# A nanobody against a TusA family sulfurtransferase

Target, a sulfurtransferase TusA family protein from Nitrospirota: MGNDMKVDKTLDIKGLSAQRLKEVTQEILNMMAKGQILRVIADNAETDMAISMVCEHLGCRLLSMEQDGGVVCLTIMK

Starting nanobody, numbered sequentially along its chain: EVQLVESGGGLVQAGGSLRLSCAASGFTVSSNNMYWYRQAPGKEREWVAAIRSNGNINYADSVKGRFTISRDNSKNTVYLQMNSLKPEDTAVYYCNVLERRGFGPYGTYWGQGTQVTVSS

Predicted structure:
Amino acid sequence: MGNDMKVDKTLDIKGLSAQRLKEVTQEILNMMAKGQILRVIADNAETDMAISMVCEHLGCRLLSMEQDGGVVCLTIMK
Amino acid sequence: EVQLVESGGGLVQAGGSLRLSCAASGFTVSSNNMYWYRQAPGKEREWVAAIRSNGNINYADSVKGRFTISRDNSKNTVYLQMNSLKPEDTAVYYCNVLERRGFGPYGTYWGQGTQVTVSS
């Protein structure tokens, strides 16, 4: 966990399907300014694939990915 | 430098089998999340299978029971065994890694792809 990293938005999307978590994450990132940091909290088994695809599509950078039980916490820079 | 080279594609009749290989260099396949994707003409690239650094394996519903992802750490290679092939499996198949160096950001790397054509 990046303790000195400022998070501009947090998106808790536990319980969503892989398709839906992609859609919501992309929508939020599209509204964010370049360089802003989004933290995503999800629990879908396909979260890594879904988020990596969104990041590649939008040109965002995946900064960290941490798993704790069934929960995945990711940090993305717009 | 990260490189992924797919091989093993070709033309096969429906019901047949193929094994794809993804030879990796510049990183260790067992320490990273490895994926297979495919892209049919006129369609978006879709995920097929994953083998993760922690050993977790997942498949898209459309290929479950027919495809098997595996890796050979001594060859630094990931495989996709494709059985009971259908014309709907026709696509370019891509190997993909979500790779992290130290504490830096993740990098996403793709091979050039290998064509699989399934005739009816």

All structures and binding effects described here come from prediction rather than measurement.

## CDR3 and CDR1 along the target's helix and strand

Round 1 made the change T108I in CDR3, where the binder's Thr108 only grazed Glu56 on a target helix. Predicted affinity increased, and the variant became the working design. Ile108 packed against Glu56, although the binder's Arg100 lost its hydrogen bond to the backbone of target Leu63. The larger, nonpolar side chain probably covered the helix surface better.

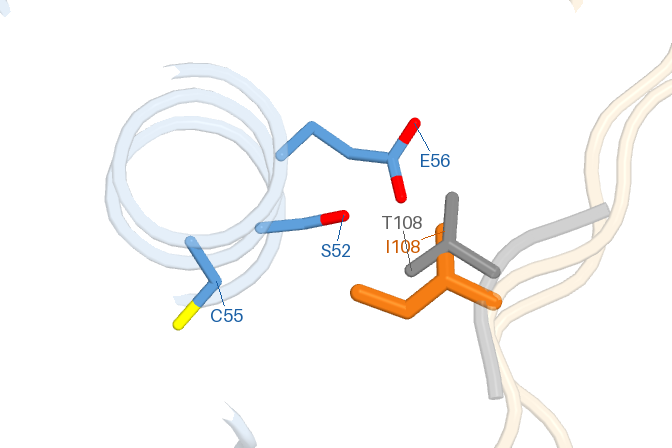
T108I beside target Ser52, Cys55 and Glu56, with the old side chain in gray, the new one in orange and target residues in blue. Throughout, dashed lines are the polar contacts of just the one model drawn; the discussion ignores those that don't recur across predictions.

Round 2 combined G104T+I108G in CDR3. Gly104 had lain at the fringe of target Leu63, and Ile108 against target Glu56. The pair scored far below the working design and was dropped. No reliable complex was predicted. Losing the isoleucine's packing or stiffening the loop at position 104 could each have been responsible.

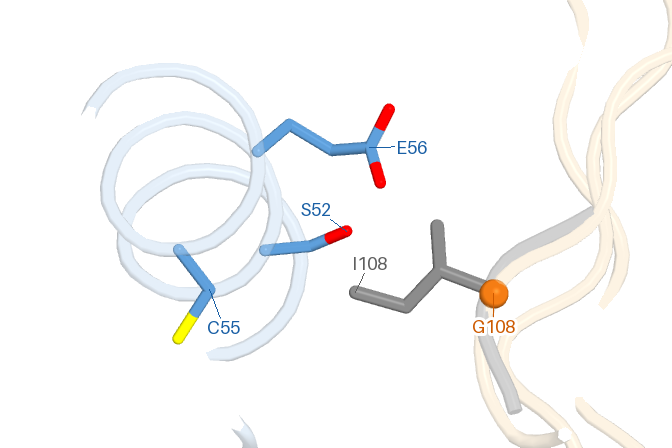
I108G overlaid on the earlier pose, near target Ser52, Cys55 and Glu56.

Round 3 tested Y35V+Y106F. Tyr35 in CDR1 had hydrogen-bonded to target Asp48 and packed on it and Met49. Tyr106 in CDR3 had lain along the target strand from Leu62 to Met65, with a backbone-to-backbone hydrogen bond to Leu62. Predicted affinity decreased sharply, and neither change was kept. The binder's placement became uncertain. Valine removed both ring and hydroxyl, making it the more drastic substitution, but the effects were not separated.

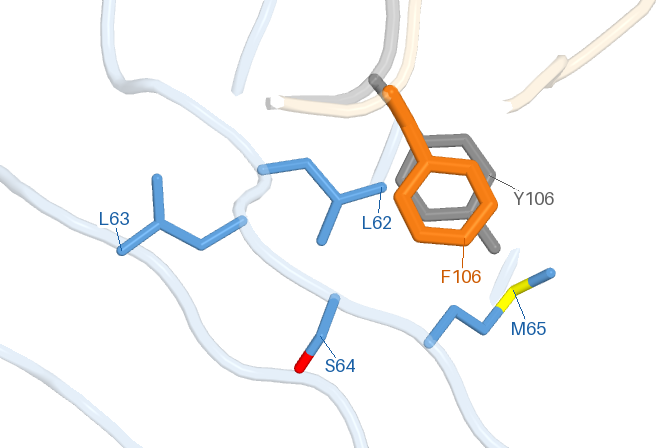
Y106F with target Leu62, Leu63, Ser64 and Met65.

In round 4, L98D replaced a CDR3 leucine that rested on target Leu62. The variant scored far below the working design and was discarded. It had no dependable binding pose, plausibly because a carboxylate was costly to bury beside a leucine and close to the target's acidic Asp48.

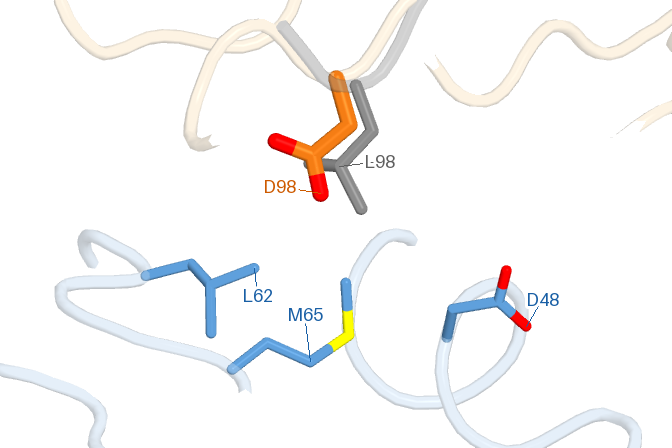
L98D overlaid on the earlier pose, among target Asp48, Leu62 and Met65.

## CDR2 and the target's loops

Round 5 introduced N58Y in CDR2, where Asn58 had hardly reached Ala45 in a target loop. This scored above the working design and was carried forward. Tyr58 packed on Ala45, as did the binder's framework Trp47. New hydrogen bonds joined binder Asn33 to target Gln67 and binder Tyr37 to target Glu46, while Tyr106 lost its packing on target Met65. The broad ring probably suited the small alanine and helped seat neighbouring side chains.

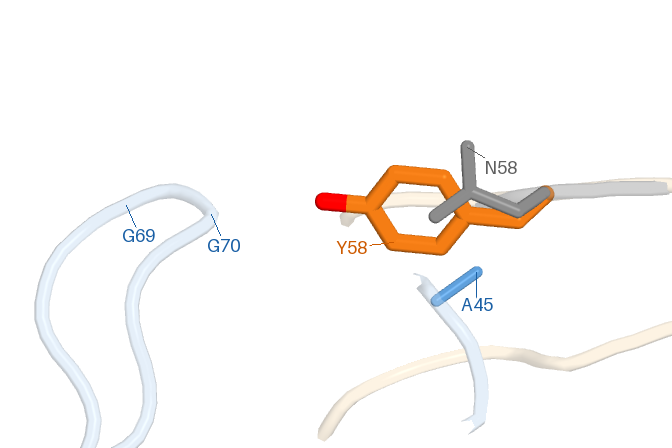
N58Y near target Ala45, Gly69 and Gly70, with the old binder overlaid on the new pose.

Round 6 tried N56K at a CDR2 position in marginal contact with target Gly69. Predicted affinity decreased, so Asn56 stayed. The lysine found no steady partner, and the binder's Arg52 lost a hydrogen bond to the backbone of target Asn44. The added positive charge may have disturbed that arginine.

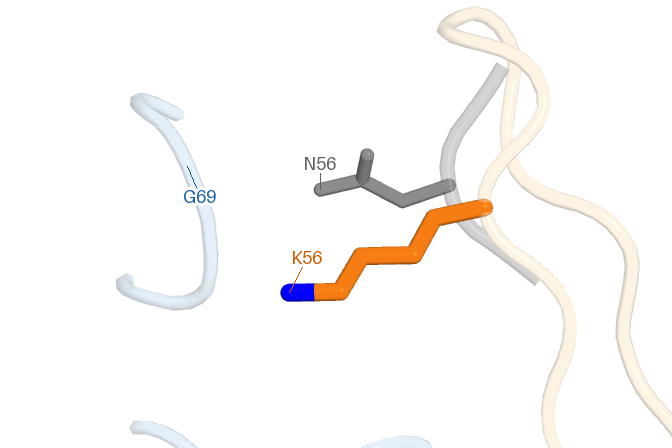
N56K beside target Gly69.

## The Asp48 and Met49 face and the adjoining strand

Round 7 made L98R, at a point when the binder's Leu98 packed on target Asp48, Ser52 and Leu62. A large decrease in predicted affinity ruled it out. No credible pose emerged, despite the chance of pairing with Asp48. Together with round 4, this suggested that the site favored a nonpolar side chain over either charge.

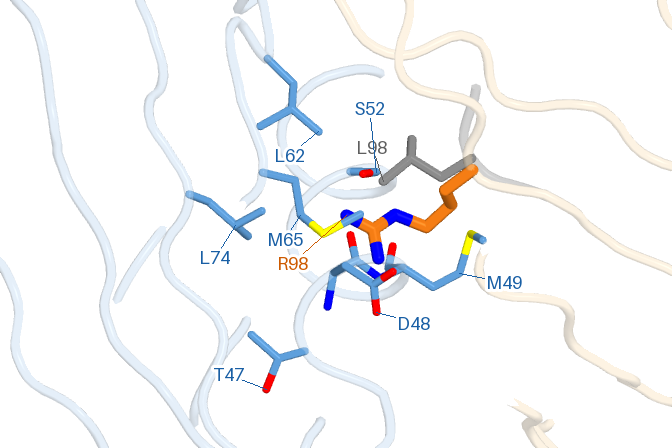
L98R overlaid on the earlier pose, with target residues including Asp48, Ser52, Leu62 and Met65.

Round 8 tested Y106V. The binder's Tyr106 had covered target Leu62, Leu63 and Ser64 and held the backbone hydrogen bond to Leu62. The variant scored far below the working design and was set aside. Its pose could not be established. Valine could in principle make the same backbone bond, so the loss of the ring's reach along the strand was a likelier cause.

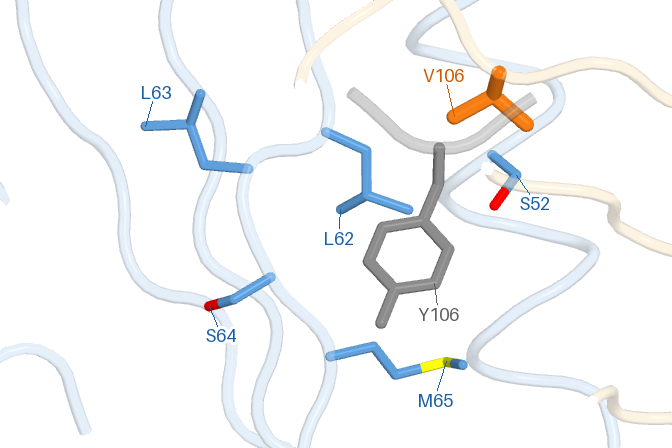
Y106V with target Ser52 and Leu62 through Met65.

Round 9 paired Y35F+I108S. Tyr35 had retained its contacts with target Asp48 and Met49. Ile108 by then packed on target Met49, Ser52, Met53 and Glu56, and its backbone hydrogen-bonded to Glu56. Predicted affinity decreased steeply, and both changes were dropped. No trustworthy complex was obtained. Either the missing hydroxyl at position 35 or the reduced nonpolar bulk at 108 could have explained this.

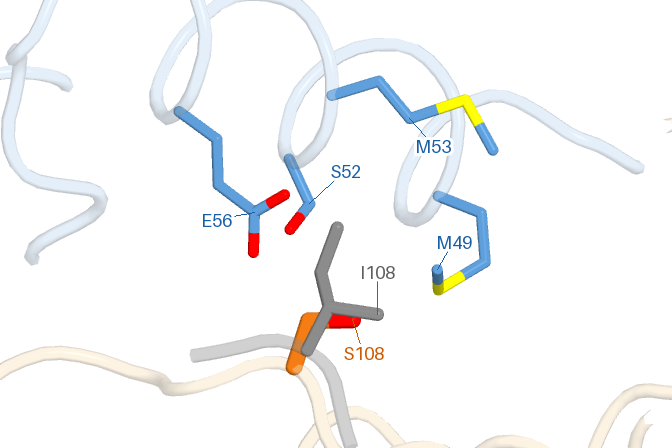
I108S against target Met49, Ser52, Met53 and Glu56.

In round 10, V97A trimmed a CDR3 residue that only brushed target Met49. It scored below the working design, and valine was retained. Ala97 brushed Met49 too, but the neighbouring Leu98 lost its packing on target Leu62. Valine may therefore have served mainly to hold the base of CDR3 in shape.

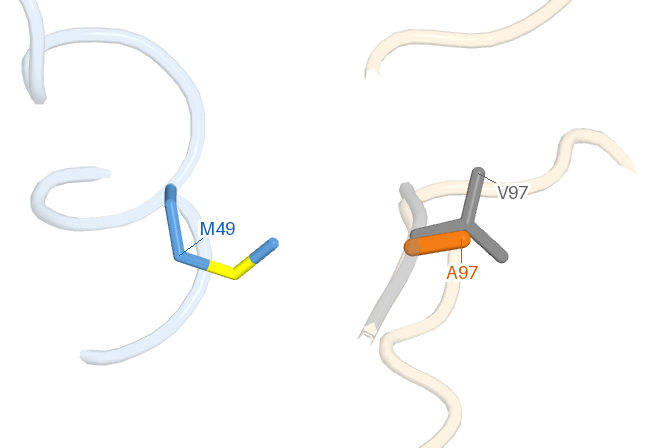
V97A near target Met49.

## The strand from Arg61 to Gln67 and its surroundings

Round 11 combined S53Y+G107E. Ser53 in CDR2 had hydrogen-bonded to target Gln67, while Gly107 in CDR3 had scarcely met target Glu56. Predicted affinity increased, and both changes entered the working design. Tyr53 packed on Gln67 and hydrogen-bonded to the backbone of target Gly69, whereas Glu107 made no lasting contact. Binder Tyr35 gained a hydrogen bond to the backbone of target Ala45, and Leu98 and Tyr106 both reached target Met65. Ile108 lost its backbone bond to Glu56. Tyrosine's longer reach offered a plausible explanation, but neither change was tested alone.

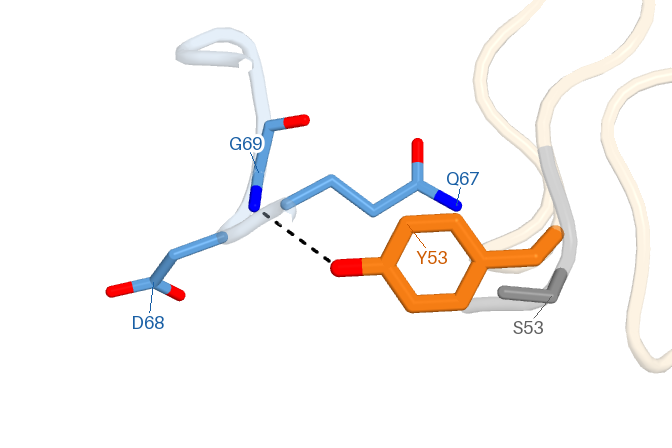
S53Y with target Gln67, Asp68 and Gly69.

Round 12 tried N96L+Y106W in CDR3. Asn96 had packed on target Met49, and Tyr106 on target Leu62 through Met65. The pair scored below the working design and was not adopted. Leu96 still touched Met49, and Trp106 kept the backbone bond to Leu62. However, Trp106 no longer packed on target Leu63, and binder Arg100 lost the hydrogen bond it had regained to that residue's backbone. The larger ring may have shifted the loop, though Leu96 could also have contributed.

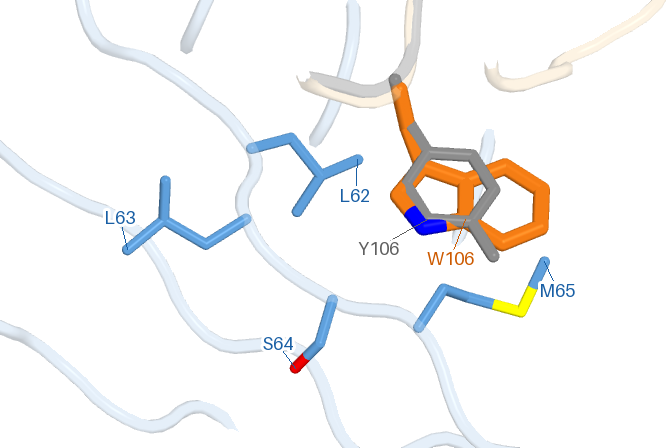
Y106W along target Leu62, Leu63, Ser64 and Met65.

Round 13 made P105Y, replacing a CDR3 proline that packed on target Arg61. Predicted affinity decreased greatly, so the proline stayed. Tyr105 only skimmed target Arg61 and Leu62. Farther away, binder Asn33 lost its bond to target Gln67, Tyr35 its bond to target Ala45, and Asn96 its packing on target Met49. Such scattered losses suggested that proline's rigidity had helped position the loop and the binder as a whole.

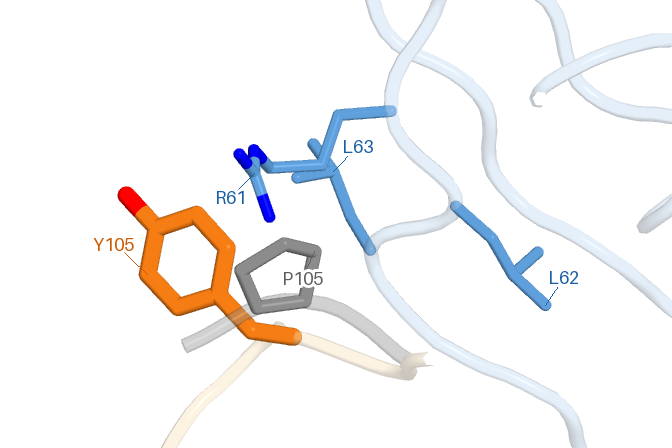
P105Y beside target Arg61, Leu62 and Leu63.

Round 14 tested N33Y in CDR1, where Asn33 hydrogen-bonded to target Asp48 and Gln67. The variant scored far below the working design and was abandoned. It gave no convincing pose. A tyrosine was probably too large for a space in which the compact amide had linked helix and strand.

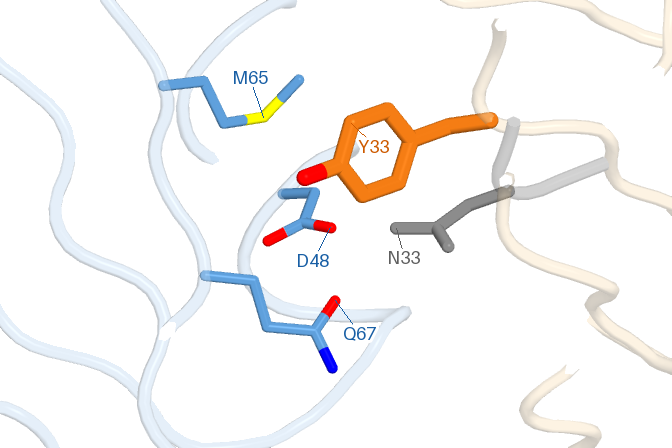
N33Y among target Asp48, Met65 and Gln67.

In round 15, L98G removed a binder side chain that packed on target Asp48, Ser52, Leu62 and Met65. Predicted affinity decreased heavily, and leucine remained. Again no reliable complex formed in the model. Glycine likely left a cavity and loosened CDR3, so simply avoiding charge at this position was not enough.

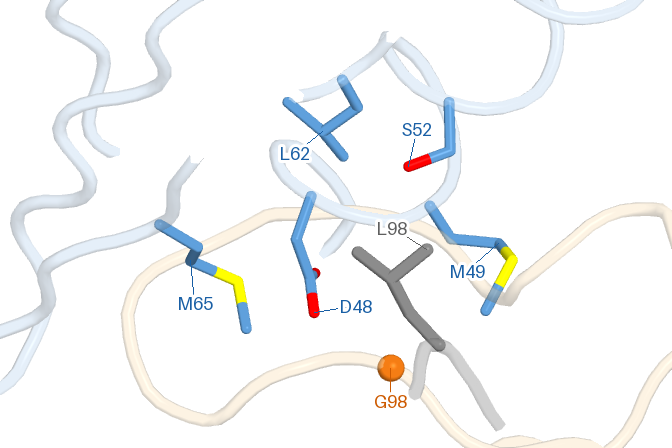
L98G overlaid on the earlier pose, with target Asp48, Met49, Ser52, Leu62 and Met65.

## The Ala45 loop and the CDR3 contacts

Round 16 introduced R52H in CDR2. Arg52 had hydrogen-bonded to target Gln67 and to the backbone of target Ala45. The change scored above the working design and was kept. His52 gave up the Gln67 bond but retained the one to Ala45 and also packed on that residue, while binder Tyr35 gained packing on target Glu46. The compact ring probably fitted the loop more closely than the long, flexible arginine.

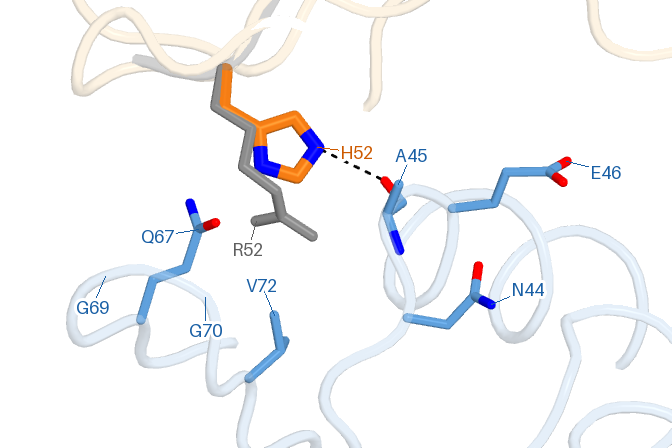
R52H with target residues including Asn44, Ala45, Glu46 and Gln67.

Round 17 tested I108K, where the binder's Ile108 sat on target Met49, Ser52 and Met53. The result was a large decrease in predicted affinity, and the change was rejected. No well-defined pose remained. Although target Glu56 was nearby, the methionine-rich patch apparently suited a branched hydrocarbon better than a charged side chain.

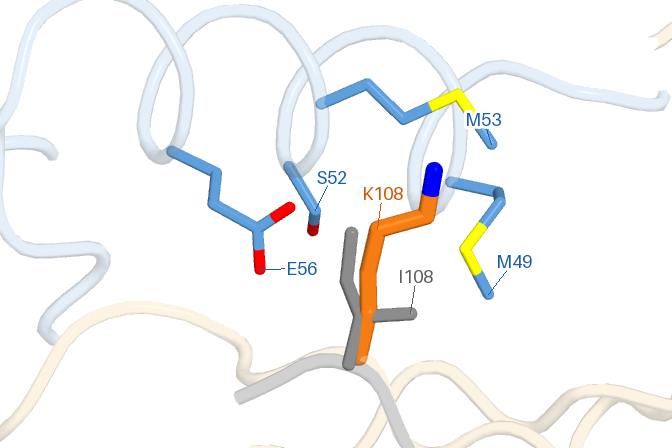
I108K overlaid on the earlier pose, near target Met49, Ser52, Met53 and Glu56.

Round 18 combined H52R+Y106F. His52 had packed on and hydrogen-bonded to target Ala45, and Tyr106 had lined target Leu62 through Met65. The pair scored below the working design and was not kept. Arg52 bonded to the Ala45 backbone and target Gln67 and formed a salt bridge with target Asp48, but it did not pack on Ala45, and binder Trp47 lost that contact too. Phe106 preserved the tyrosine's contacts. Undoing round 16 could have accounted for the decrease, though a cost from Phe106 was not excluded.

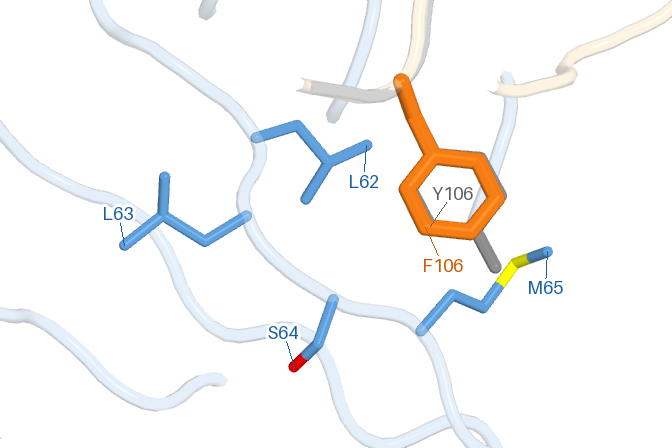
Y106F against target Leu62, Leu63, Ser64 and Met65.

## What the target favors in a binder

The best design was the one from round 16, carrying T108I+N58Y+S53Y+G107E+R52H. It scored far above the starting nanobody and had a confidently predicted interface.

Final sequence: EVQLVESGGGLVQAGGSLRLSCAASGFTVSSNNMYWYRQAPGKEREWVAAIHYNGNIYYADSVKGRFTISRDNSKNTVYLQMNSLKPEDTAVYYCNVLERRGFGPYEIYWGQGTQVTVSS

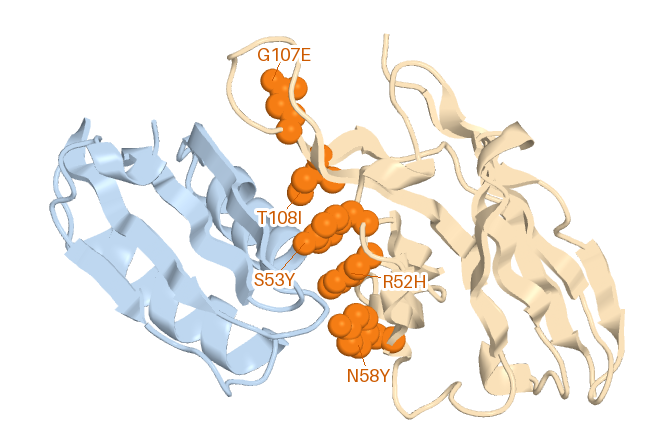
The final complex, with the target in pale blue, the binder in pale orange and side chains that differ from the start as orange spheres.

The predictions favored nonpolar binder side chains on the target's helix and strand: Leu98 between Asp48, Ser52, Leu62 and Met65, and Ile108 on Met49, Ser52 and Met53. They also favored an aromatic ring at binder position 106, with tyrosine covering target Leu62 through Met65 and bonding backbone to backbone with Leu62. Binder Val97 and Pro105 appeared to support this arrangement.

Target Asp48 was served by hydrogen bonds from the binder's small Asn33 and from Tyr35, although Tyr35 was never changed alone. Around target Ala45, the predictions preferred rings, namely binder His52 and Tyr58 alongside Trp47. Binder Tyr53 reached target Gln67 and Gly69, but its benefit was not separated from that of Glu107.

The predictions argued against charge at binder positions 98 and 108, lysine at 56, smaller side chains at 97, 98 and 106, and tyrosine at 33 or 105. Overall, they favored close packing and neutral hydrogen-bonding groups over positive charges placed near the target's acidic residues.